Researcher: What surface does the binder cover?

Modeller: It lies along an exposed strand of a DUF1667 domain-containing protein from Bacillota, reaching a neighbouring helix and loops. No binder here has been made or tested; structures and outcomes alike are computed.

Researcher: The target sequence is: MMKELICIVCPKGCHLKVDETNDYSVTGNSCPKGAEYGHKELVNPTRTITTTVQLLNSKERRVSVKTSCDVAKDKIFEIMQIINQVQAKAPLHRGDVLIKHICQSDADLIVTKDVD

The starting 75-residue minibinder is: GLHDLNPVIIEEPAGKISSILTGMLLDPNIMIVKMRSKFYKSKKEAEEFIERFEAASVDEQMRMVLDMPNKKLHF

Predicted starting complex, target first:
Amino acid sequence: MMKELICIVCPKGCHLKVDETNDYSVTGNSCPKGAEYGHKELVNPTRTITTTVQLLNSKERRVSVKTSCDVAKDKIFEIMQIINQVQAKAPLHRGDVLIKHICQSDADLIVTKDVD
Amino acid sequence: GLHDLNPVIIEEPAGKISSILTGMLLDPNIMIVKMRSKFYKSKKEAEEFIERFEAASVDEQMRMVLDMPNKKLHF
């Protein structure tokens, strides 16, 4: 089956076709990185999440956080359900780990800015 | 109110697309996802947006999200 997507690795926006029946081969790309993008997006799509969590003991009501590495796309909703329940307490420092291996992934949930 | 919403930026490993979601924070049984996004032409441009977002106050983060046009969700 041929799947179609728009390559985003460069400004050209190539219309890619990925053939699931031929080892996920990619056509329509203008460069080798477009082929890599199309292949990975069908085989093992991953994403990085940046968001906020509730912050206690501070004038700020929330603090920004992110996943320390990319996570499987199909886990994002489970991960957000966990993140939405987090209550962090000030003070915090950039890099502080709020959750190790969130949702049994390789990613930690880390704070991205200092807050008092 | 707007203080009940949480911006969520979802970025591909290549750093090209940010998908911005908002959801309800106060009801664990309801997660309403609203999609706002802006295509970035390069990884550098996307990284600069994320860096500015991470440094911003919560009110500014929400303004950055709300100033984006509605787009079809890809995450």
């Amino acid at each position: 089956m041929m799947k179609e997507l728009i390559c985003i690795v460069c400004p050209k926006g190539c219309h890619l076709k990925v053939d699931e029946t031929n080892d996920y081969s990619v056509t329509g790309n203008s460069c080798p990185k477009g082929a890599e993008y199309g292949h990975k997006e069908l085989v093992n799509p991953t994403r990085t999440i940046t968001t906020t969590v509730q912050l206690l003991n501070s004038k700020e009501r929330r603090v920004s956080v992110k996943t320390s590495c990319d996570v499987a796309k199909d886990k994002i909703f489970e991960i957000m359900q966990i993140i939405n329940q987090v209550q962090a307490k000030a003070p915090l420092h950039r890099g502080d780990v709020l959750i190790k291996h969130i949702c049994q992934s390789d990613a930690d949930l880390i704070v991205t800015k200092d807050v008092d | 109110g707007l203080h009940d919403l949480n911006p969520v930026i979802i970025e591909e490993p290549a750093g090209k697309i940010s998908s911005i979601l908002t959801g309800m924070l106060l009801d664990p049984n309801i997660m309403i996802v609203k999609m706002r996004s802006k295509f970035y032409k390069s990884k550098k441009e996307a990284e600069e947006f994320i860096e500015r977002f991470e440094a911003a106050s919560v009110d500014e983060q929400m303004r950055m999200v709300l100033d984006m046009p509605n787009k079809k969700l890809h995450f």

Which way would V to I at binder position 8, with E to Y at 11, move binding?

Modeller: Neither way; predicted binding stays put. Position 8 still rests against target T51 and M80. Y11 keeps the backbone pairing with target T48 and adds packing there. The start remains the incumbent, the best design so far and the basis for the next mutant.

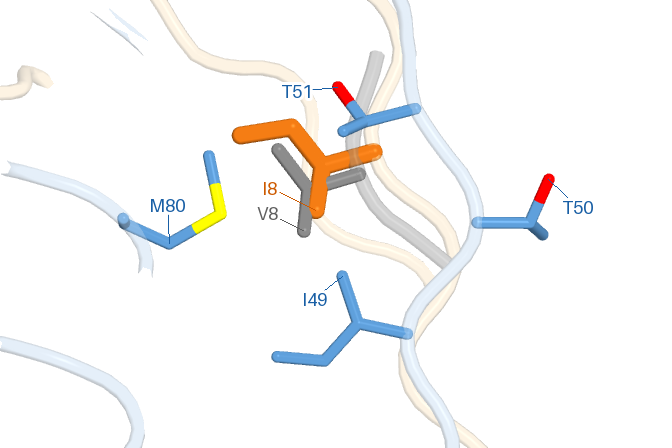
V to I at 8 near target T51 and M80, with the old side chain gray, the new orange and target residues blue. Each close-up shows one of several predicted models, with close polar atoms joined by dashes; the text counts only contacts that most of the models share.

Researcher: Predict the consequence of P to D at 7 with E to K at 12.

Modeller: Probably far weaker engagement, with no reliable pose. P7's backbone hydrogen-bonds to target T51, and E12 forms a salt bridge with target R47. Lysine might repel that arginine, though either change could be responsible.

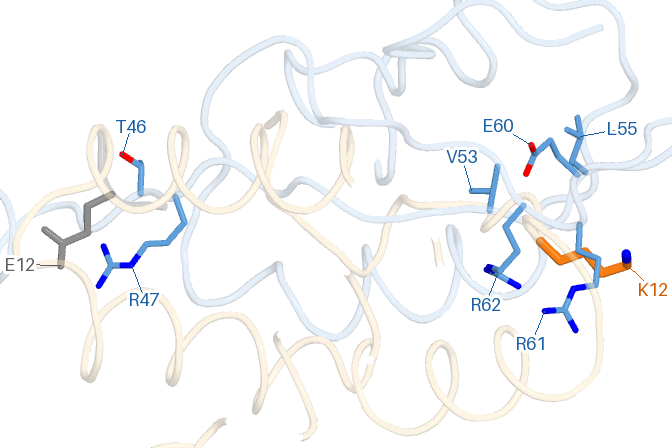
E to K at 12, overlaid on the earlier pose, with target T46 and R47.

Researcher: Categorise E to I at 54 with H to D at 74.

Modeller: Affinity-enhancing, by prediction, so this becomes the incumbent. E54 contacts target S64 and T112; in a shifted pose, I54 nestles against target T52, R62, V63 and S64. Isoleucine may be easier to bury than a charge. Position 74 makes no lasting contact either way, but its contribution isn't separated.

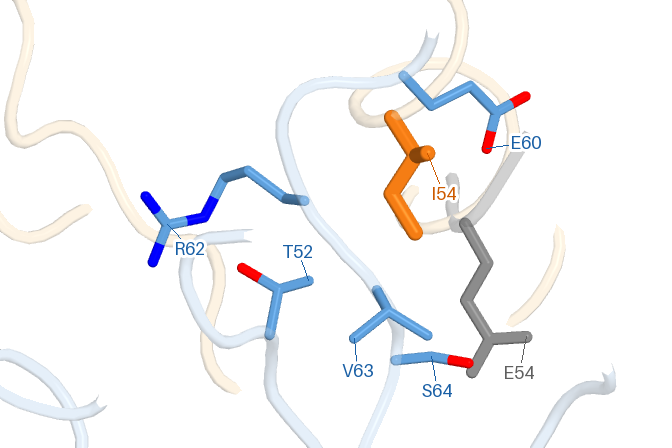
E to I at 54, overlaid on the new pose, with target T52, R62, V63 and S64.

Researcher: Briefly, what follows from N to Y at 6 with E to D at 12?

Modeller: A large predicted decline, without a dependable pose. N6 hydrogen-bonds to target T51, T52 and N84, where a bulky ring may not fit. The shorter aspartate might also struggle to reach target Y37 and R47.

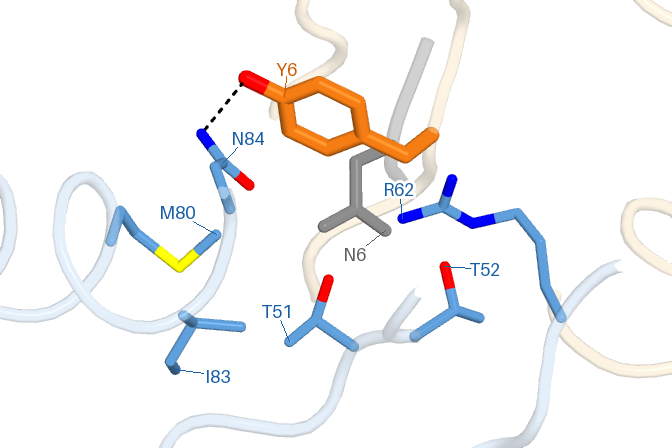
N to Y at 6, with target T51, T52 and N84.

Researcher: Where does binding go with I to M at 17 and I to L at 50?

Modeller: Sharply downward in the prediction, and the pose is uncertain. In the incumbent, I50 leans on target T50, while I17 has no persistent contact. That doesn't explain so large a loss from conservative changes.

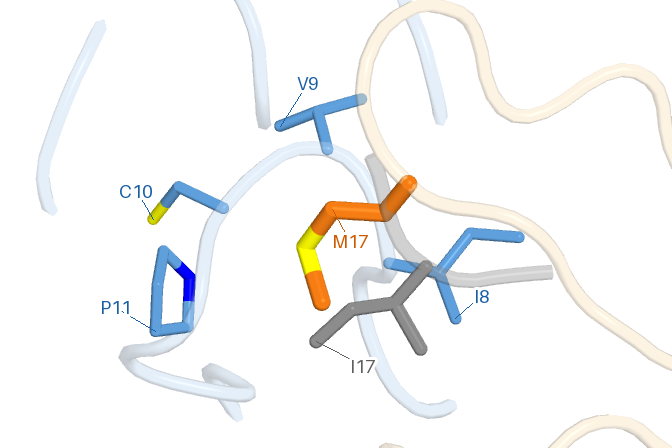
I to M at 17, with target I8, V9 and C10.

Researcher: What would I to G at 17 with I to K at 54 do to engagement?

Modeller: Probably weaken it greatly; no trustworthy pose emerges. Lysine would put a positive charge where I54 meets target R62, which may be unfavourable, but the glycine arrives with it.

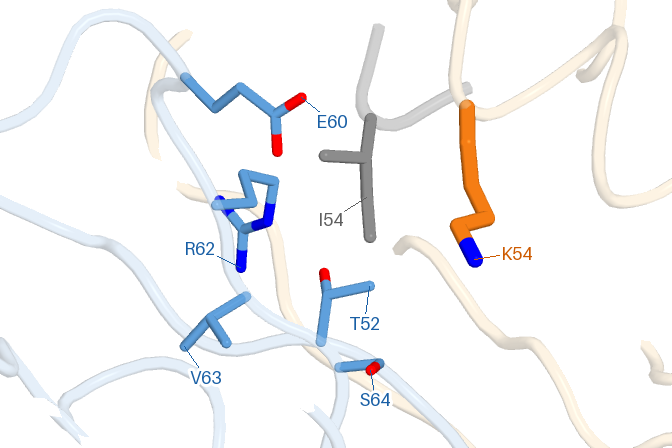
I to K at 54, overlaid on the earlier pose, with target T52 and R62.

Researcher: How would you class E to M at 11 with I to G at 17?

Modeller: Strongly affinity-enhancing, as modelled, and both changes join the incumbent. The pose shifts: M11 keeps the backbone pairing with target T48, G17 grazes target I8, V9 and C10, and H3 gains a backbone hydrogen bond to target R61. Glycine may let the loop approach more closely, though neither change is isolated. Its presence here also points to lysine as the previous mutant's problem.

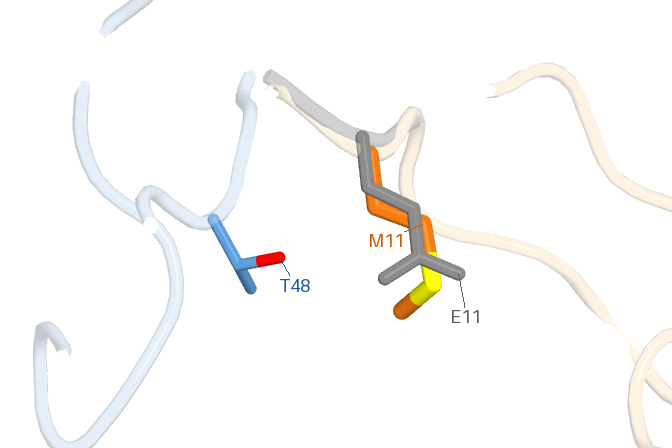
E to M at 11, with target T48.

Researcher: Sum up the effect of E to Q at 12 with S to P at 18.

Modeller: Essentially none is predicted. Q12 still lies against target R47, without the salt bridge or the hydrogen bond to target Y37. P18 trades serine's hydrogen bonds to the backbone of target I8 and C10 for wider packing on that loop. The incumbent stays.

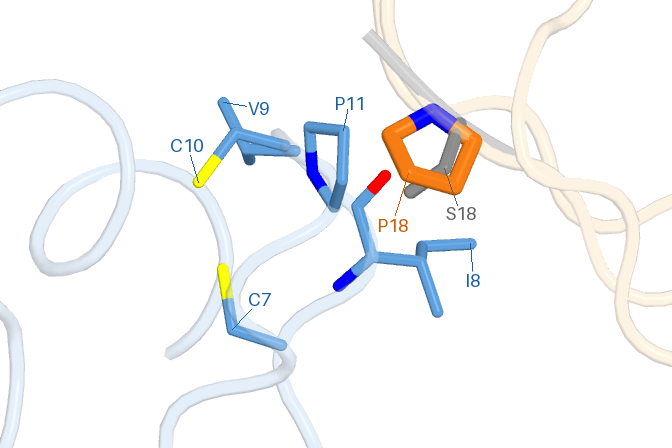
S to P at 18, with target I8, C10 and P11.

Researcher: In what direction would A to P at 14 and I to E at 20 move binding?

Modeller: Far downward, by prediction, with the placement unresolved. A14 only brushes target I8, while I20 sits against target I6 and I8. Glutamate suits those hydrophobic neighbours poorly, and proline could disrupt the binder's strand.

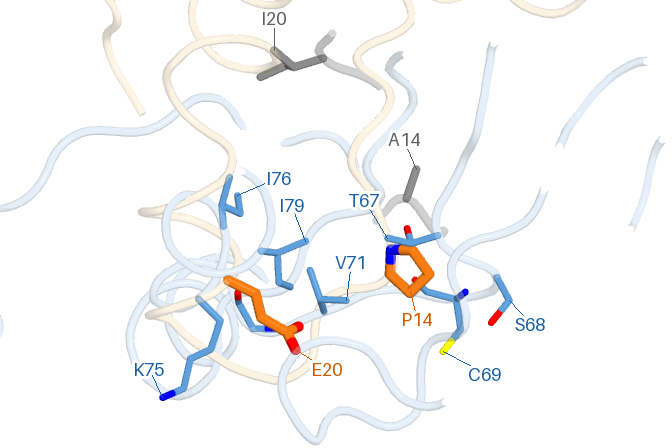
A to P at 14 and I to E at 20, overlaid on the earlier pose, with target V71, K75 and I76.

Researcher: Predict engagement for E to Q at 12 with D back to H at 74.

Modeller: Probably stronger, and this is the new incumbent. Q12 keeps its packing against target R47, while H74 only skims target R47 and K73. Salt bridges to both are lost, so the contacts don't readily explain the gain. Removing E12's charge near target E41 might help, but the earlier Q12 mutant shows no net benefit.

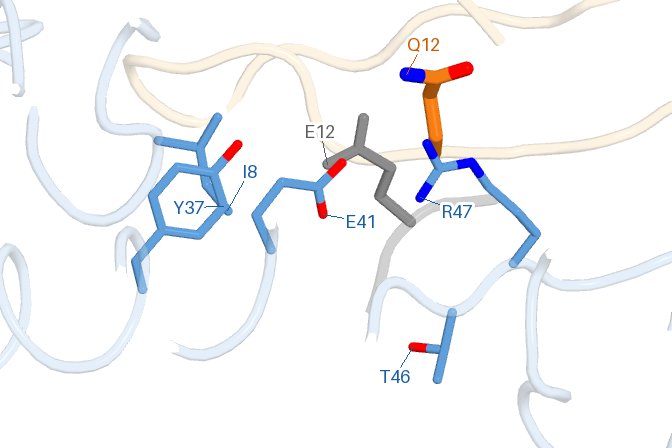
E to Q at 12, with target Y37, E41 and R47.

Researcher: Which category fits A to S at 14 with I to F at 54?

Modeller: Strongly affinity-reducing, as computed. S14 makes fuller contact with target I8. F54 reaches target T51 and T52 but gives up target T112 and the backbone hydrogen bond to target S64, while H3 and V58 lose target R61. The ring may unsettle this patch, though serine could share the blame.

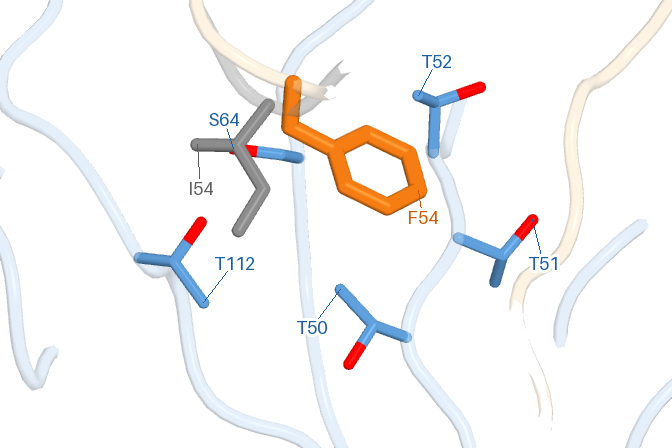
I to F at 54, with target T50, T52, S64 and T112.

Researcher: Give a short verdict on N to D at 6 with V to I at 8.

Modeller: A steep predicted decline. D6 still hydrogen-bonds to target T51 and T52, but loses the bond to the latter's backbone and the packing on target R62. Contacts with target R61 go too, although position 8 adds target I49. Since isoleucine at 8 is tolerated earlier, I suspect aspartate, which lacks asparagine's hydrogen-bond donor.

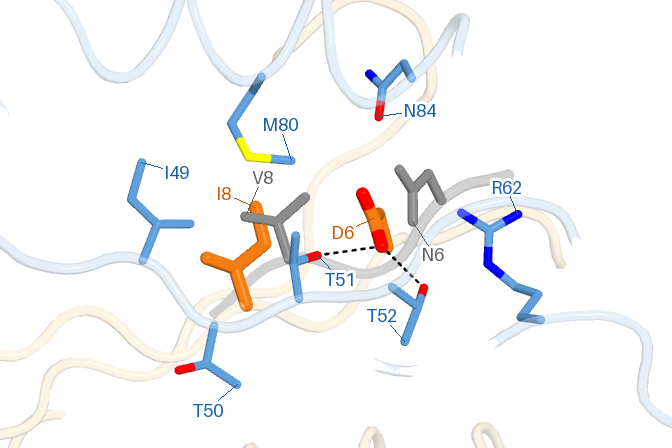
N to D at 6 and V to I at 8, with target T51, T52 and M80.

Researcher: Which way do P to V at 7 and K to R at 16 take binding?

Modeller: It is expected to stay about level, so neither is kept. V7 preserves the hydrogen bond to target T51, which comes from the backbone. R16 settles against target V9, whereas K16 just grazes that loop.

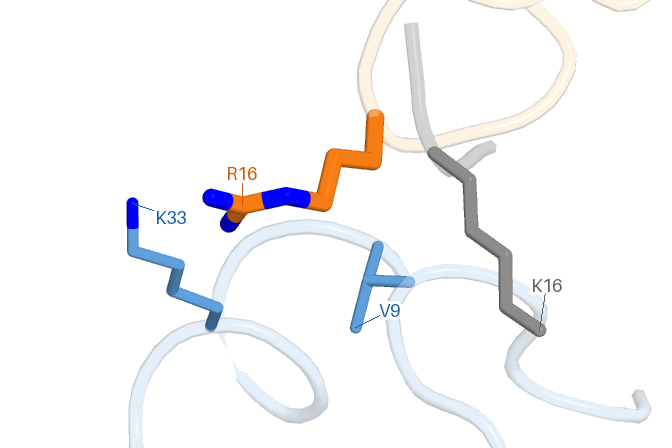
K to R at 16, overlaid on the new pose, with target V9 and K33.

Researcher: What engagement do you expect from V to Q at 8 with P to L at 13?

Modeller: Probably much weaker, with no convincing pose. V8 fits against target T51 and M80, where a polar amide may be costly to bury. P13 has no regular target contact but could help shape the strand.

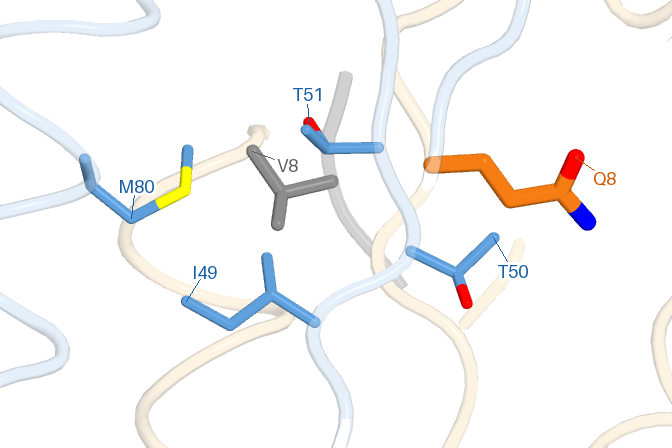
V to Q at 8, with target I49, T51 and M80.

Researcher: Classify P to V at 13 with G to Q at 15.

Modeller: Predicted to be strongly affinity-reducing. V13 brushes target I8, but Q15 loses glycine's light touch on target I6 and I8. The pose moves, detaching I50 from target T50 and breaking hydrogen bonds to target R61 and S64. Proline and glycine have unusual backbone preferences, so altered shape is a plausible cause.

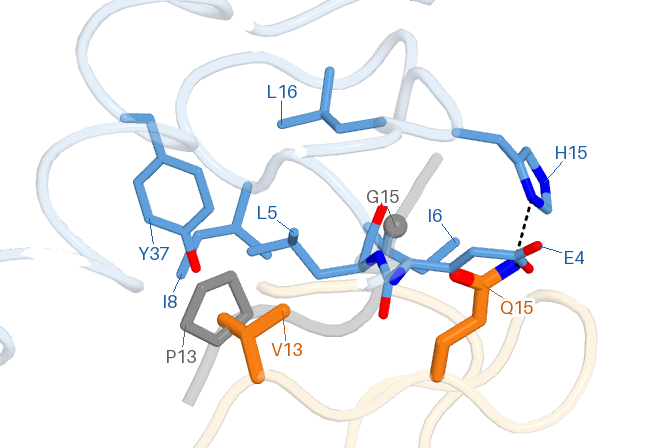
P to V at 13 and G to Q at 15, overlaid on the new pose, with target I6 and I8.

Researcher: In brief, what is the effect of M to I at 11 with I to W at 54?

Modeller: None to speak of in the prediction, so the incumbent holds. I11 retains the pairing with target T48. W54 hydrogen-bonds to target T50 and reaches target K66 and R94. Unlike phenylalanine, it keeps target T112 and the backbone bond to target S64, so bulk alone seems not to be the difficulty here.

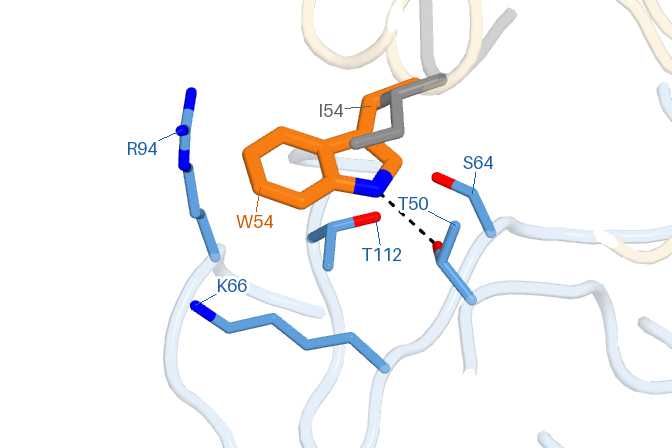
I to W at 54, with target T50, K66, R94 and T112.

Researcher: How would binding move with V to A at 8 and P to K at 13?

Modeller: Steeply downward, as modelled, and the pose is unclear. Alanine may be too small to fill valine's place against target T51 and M80, but losing P13 again confounds the reading.

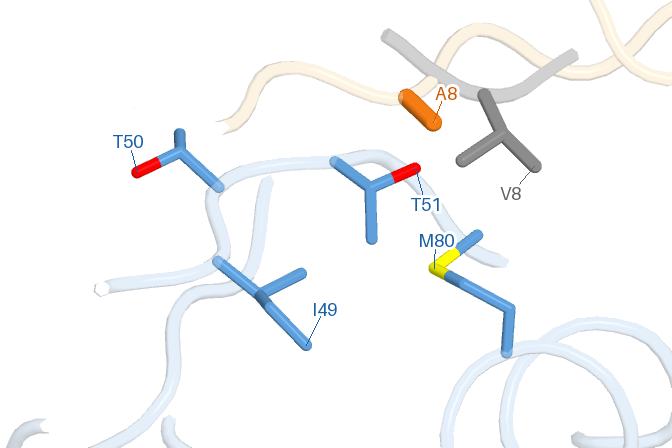
V to A at 8, with target T51 and M80.

Researcher: Predict the consequence of N to S at 6 with K to T at 16.

Modeller: Probably far weaker engagement, with no settled pose. Serine may be too short to reproduce N6's bonds to target T51 and T52. K16 makes only glancing contact and tolerates arginine, making position 6 the likelier cause.

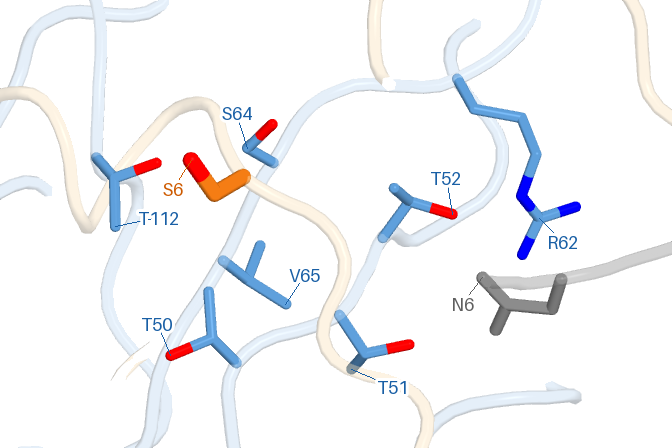
N to S at 6, overlaid on the earlier pose, with target T51, T52 and R62.

Researcher: Categorise M to S at 11 with Q to N at 12.

Modeller: Roughly affinity-neutral, by prediction, and neither is kept. S11 maintains the backbone pairing with target T48. N12 stays against target R47, adding packing on target I8 and a hydrogen bond to target E41, while I50 loses target T50.

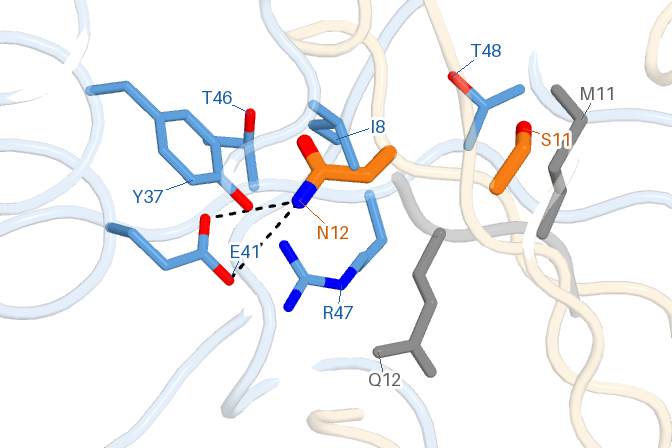
M to S at 11 and Q to N at 12, with target E41, R47 and T48.

Researcher: Which design is best overall?

Modeller: The incumbent, predicted to bind far better than the start. It carries E to M at 11, E to Q at 12, I to G at 17 and E to I at 54, with histidine restored at 74.

Its sequence is: GLHDLNPVIIMQPAGKGSSILTGMLLDPNIMIVKMRSKFYKSKKEAEEFIERFIAASVDEQMRMVLDMPNKKLHF

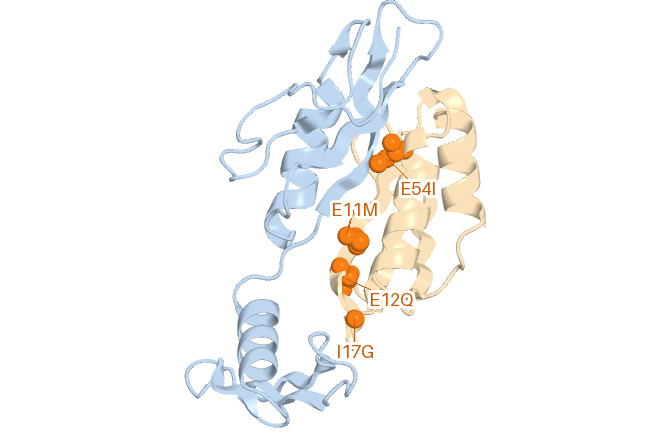
The final complex, with the target pale blue, the binder pale orange and side chains differing from the start as orange spheres.

Researcher: What does this target want from a binder?

Modeller: The predictions favour a strand whose backbone pairs with target T50 and T48 through positions 9 and 11, the latter accepting varied side chains. Along it, they favour asparagine at 6 for hydrogen bonding, valine or isoleucine at 8 against target M80, and a neutral amide at 12 beside target R47. Elsewhere, they favour glycine at 17 and isoleucine or tryptophan at 54. Hydrophobic M24, L26, I30, I32 and F75 cover the target helix around its F77 and M80, while D59 pairs with target R61.

Because changes come in pairs, individual preferences remain inferences. The predictions argue against replacing N6, P13 or I50, shrinking position 8 or making it polar, placing a charge at 20, and putting lysine at 12 or 54 beside the target's arginines.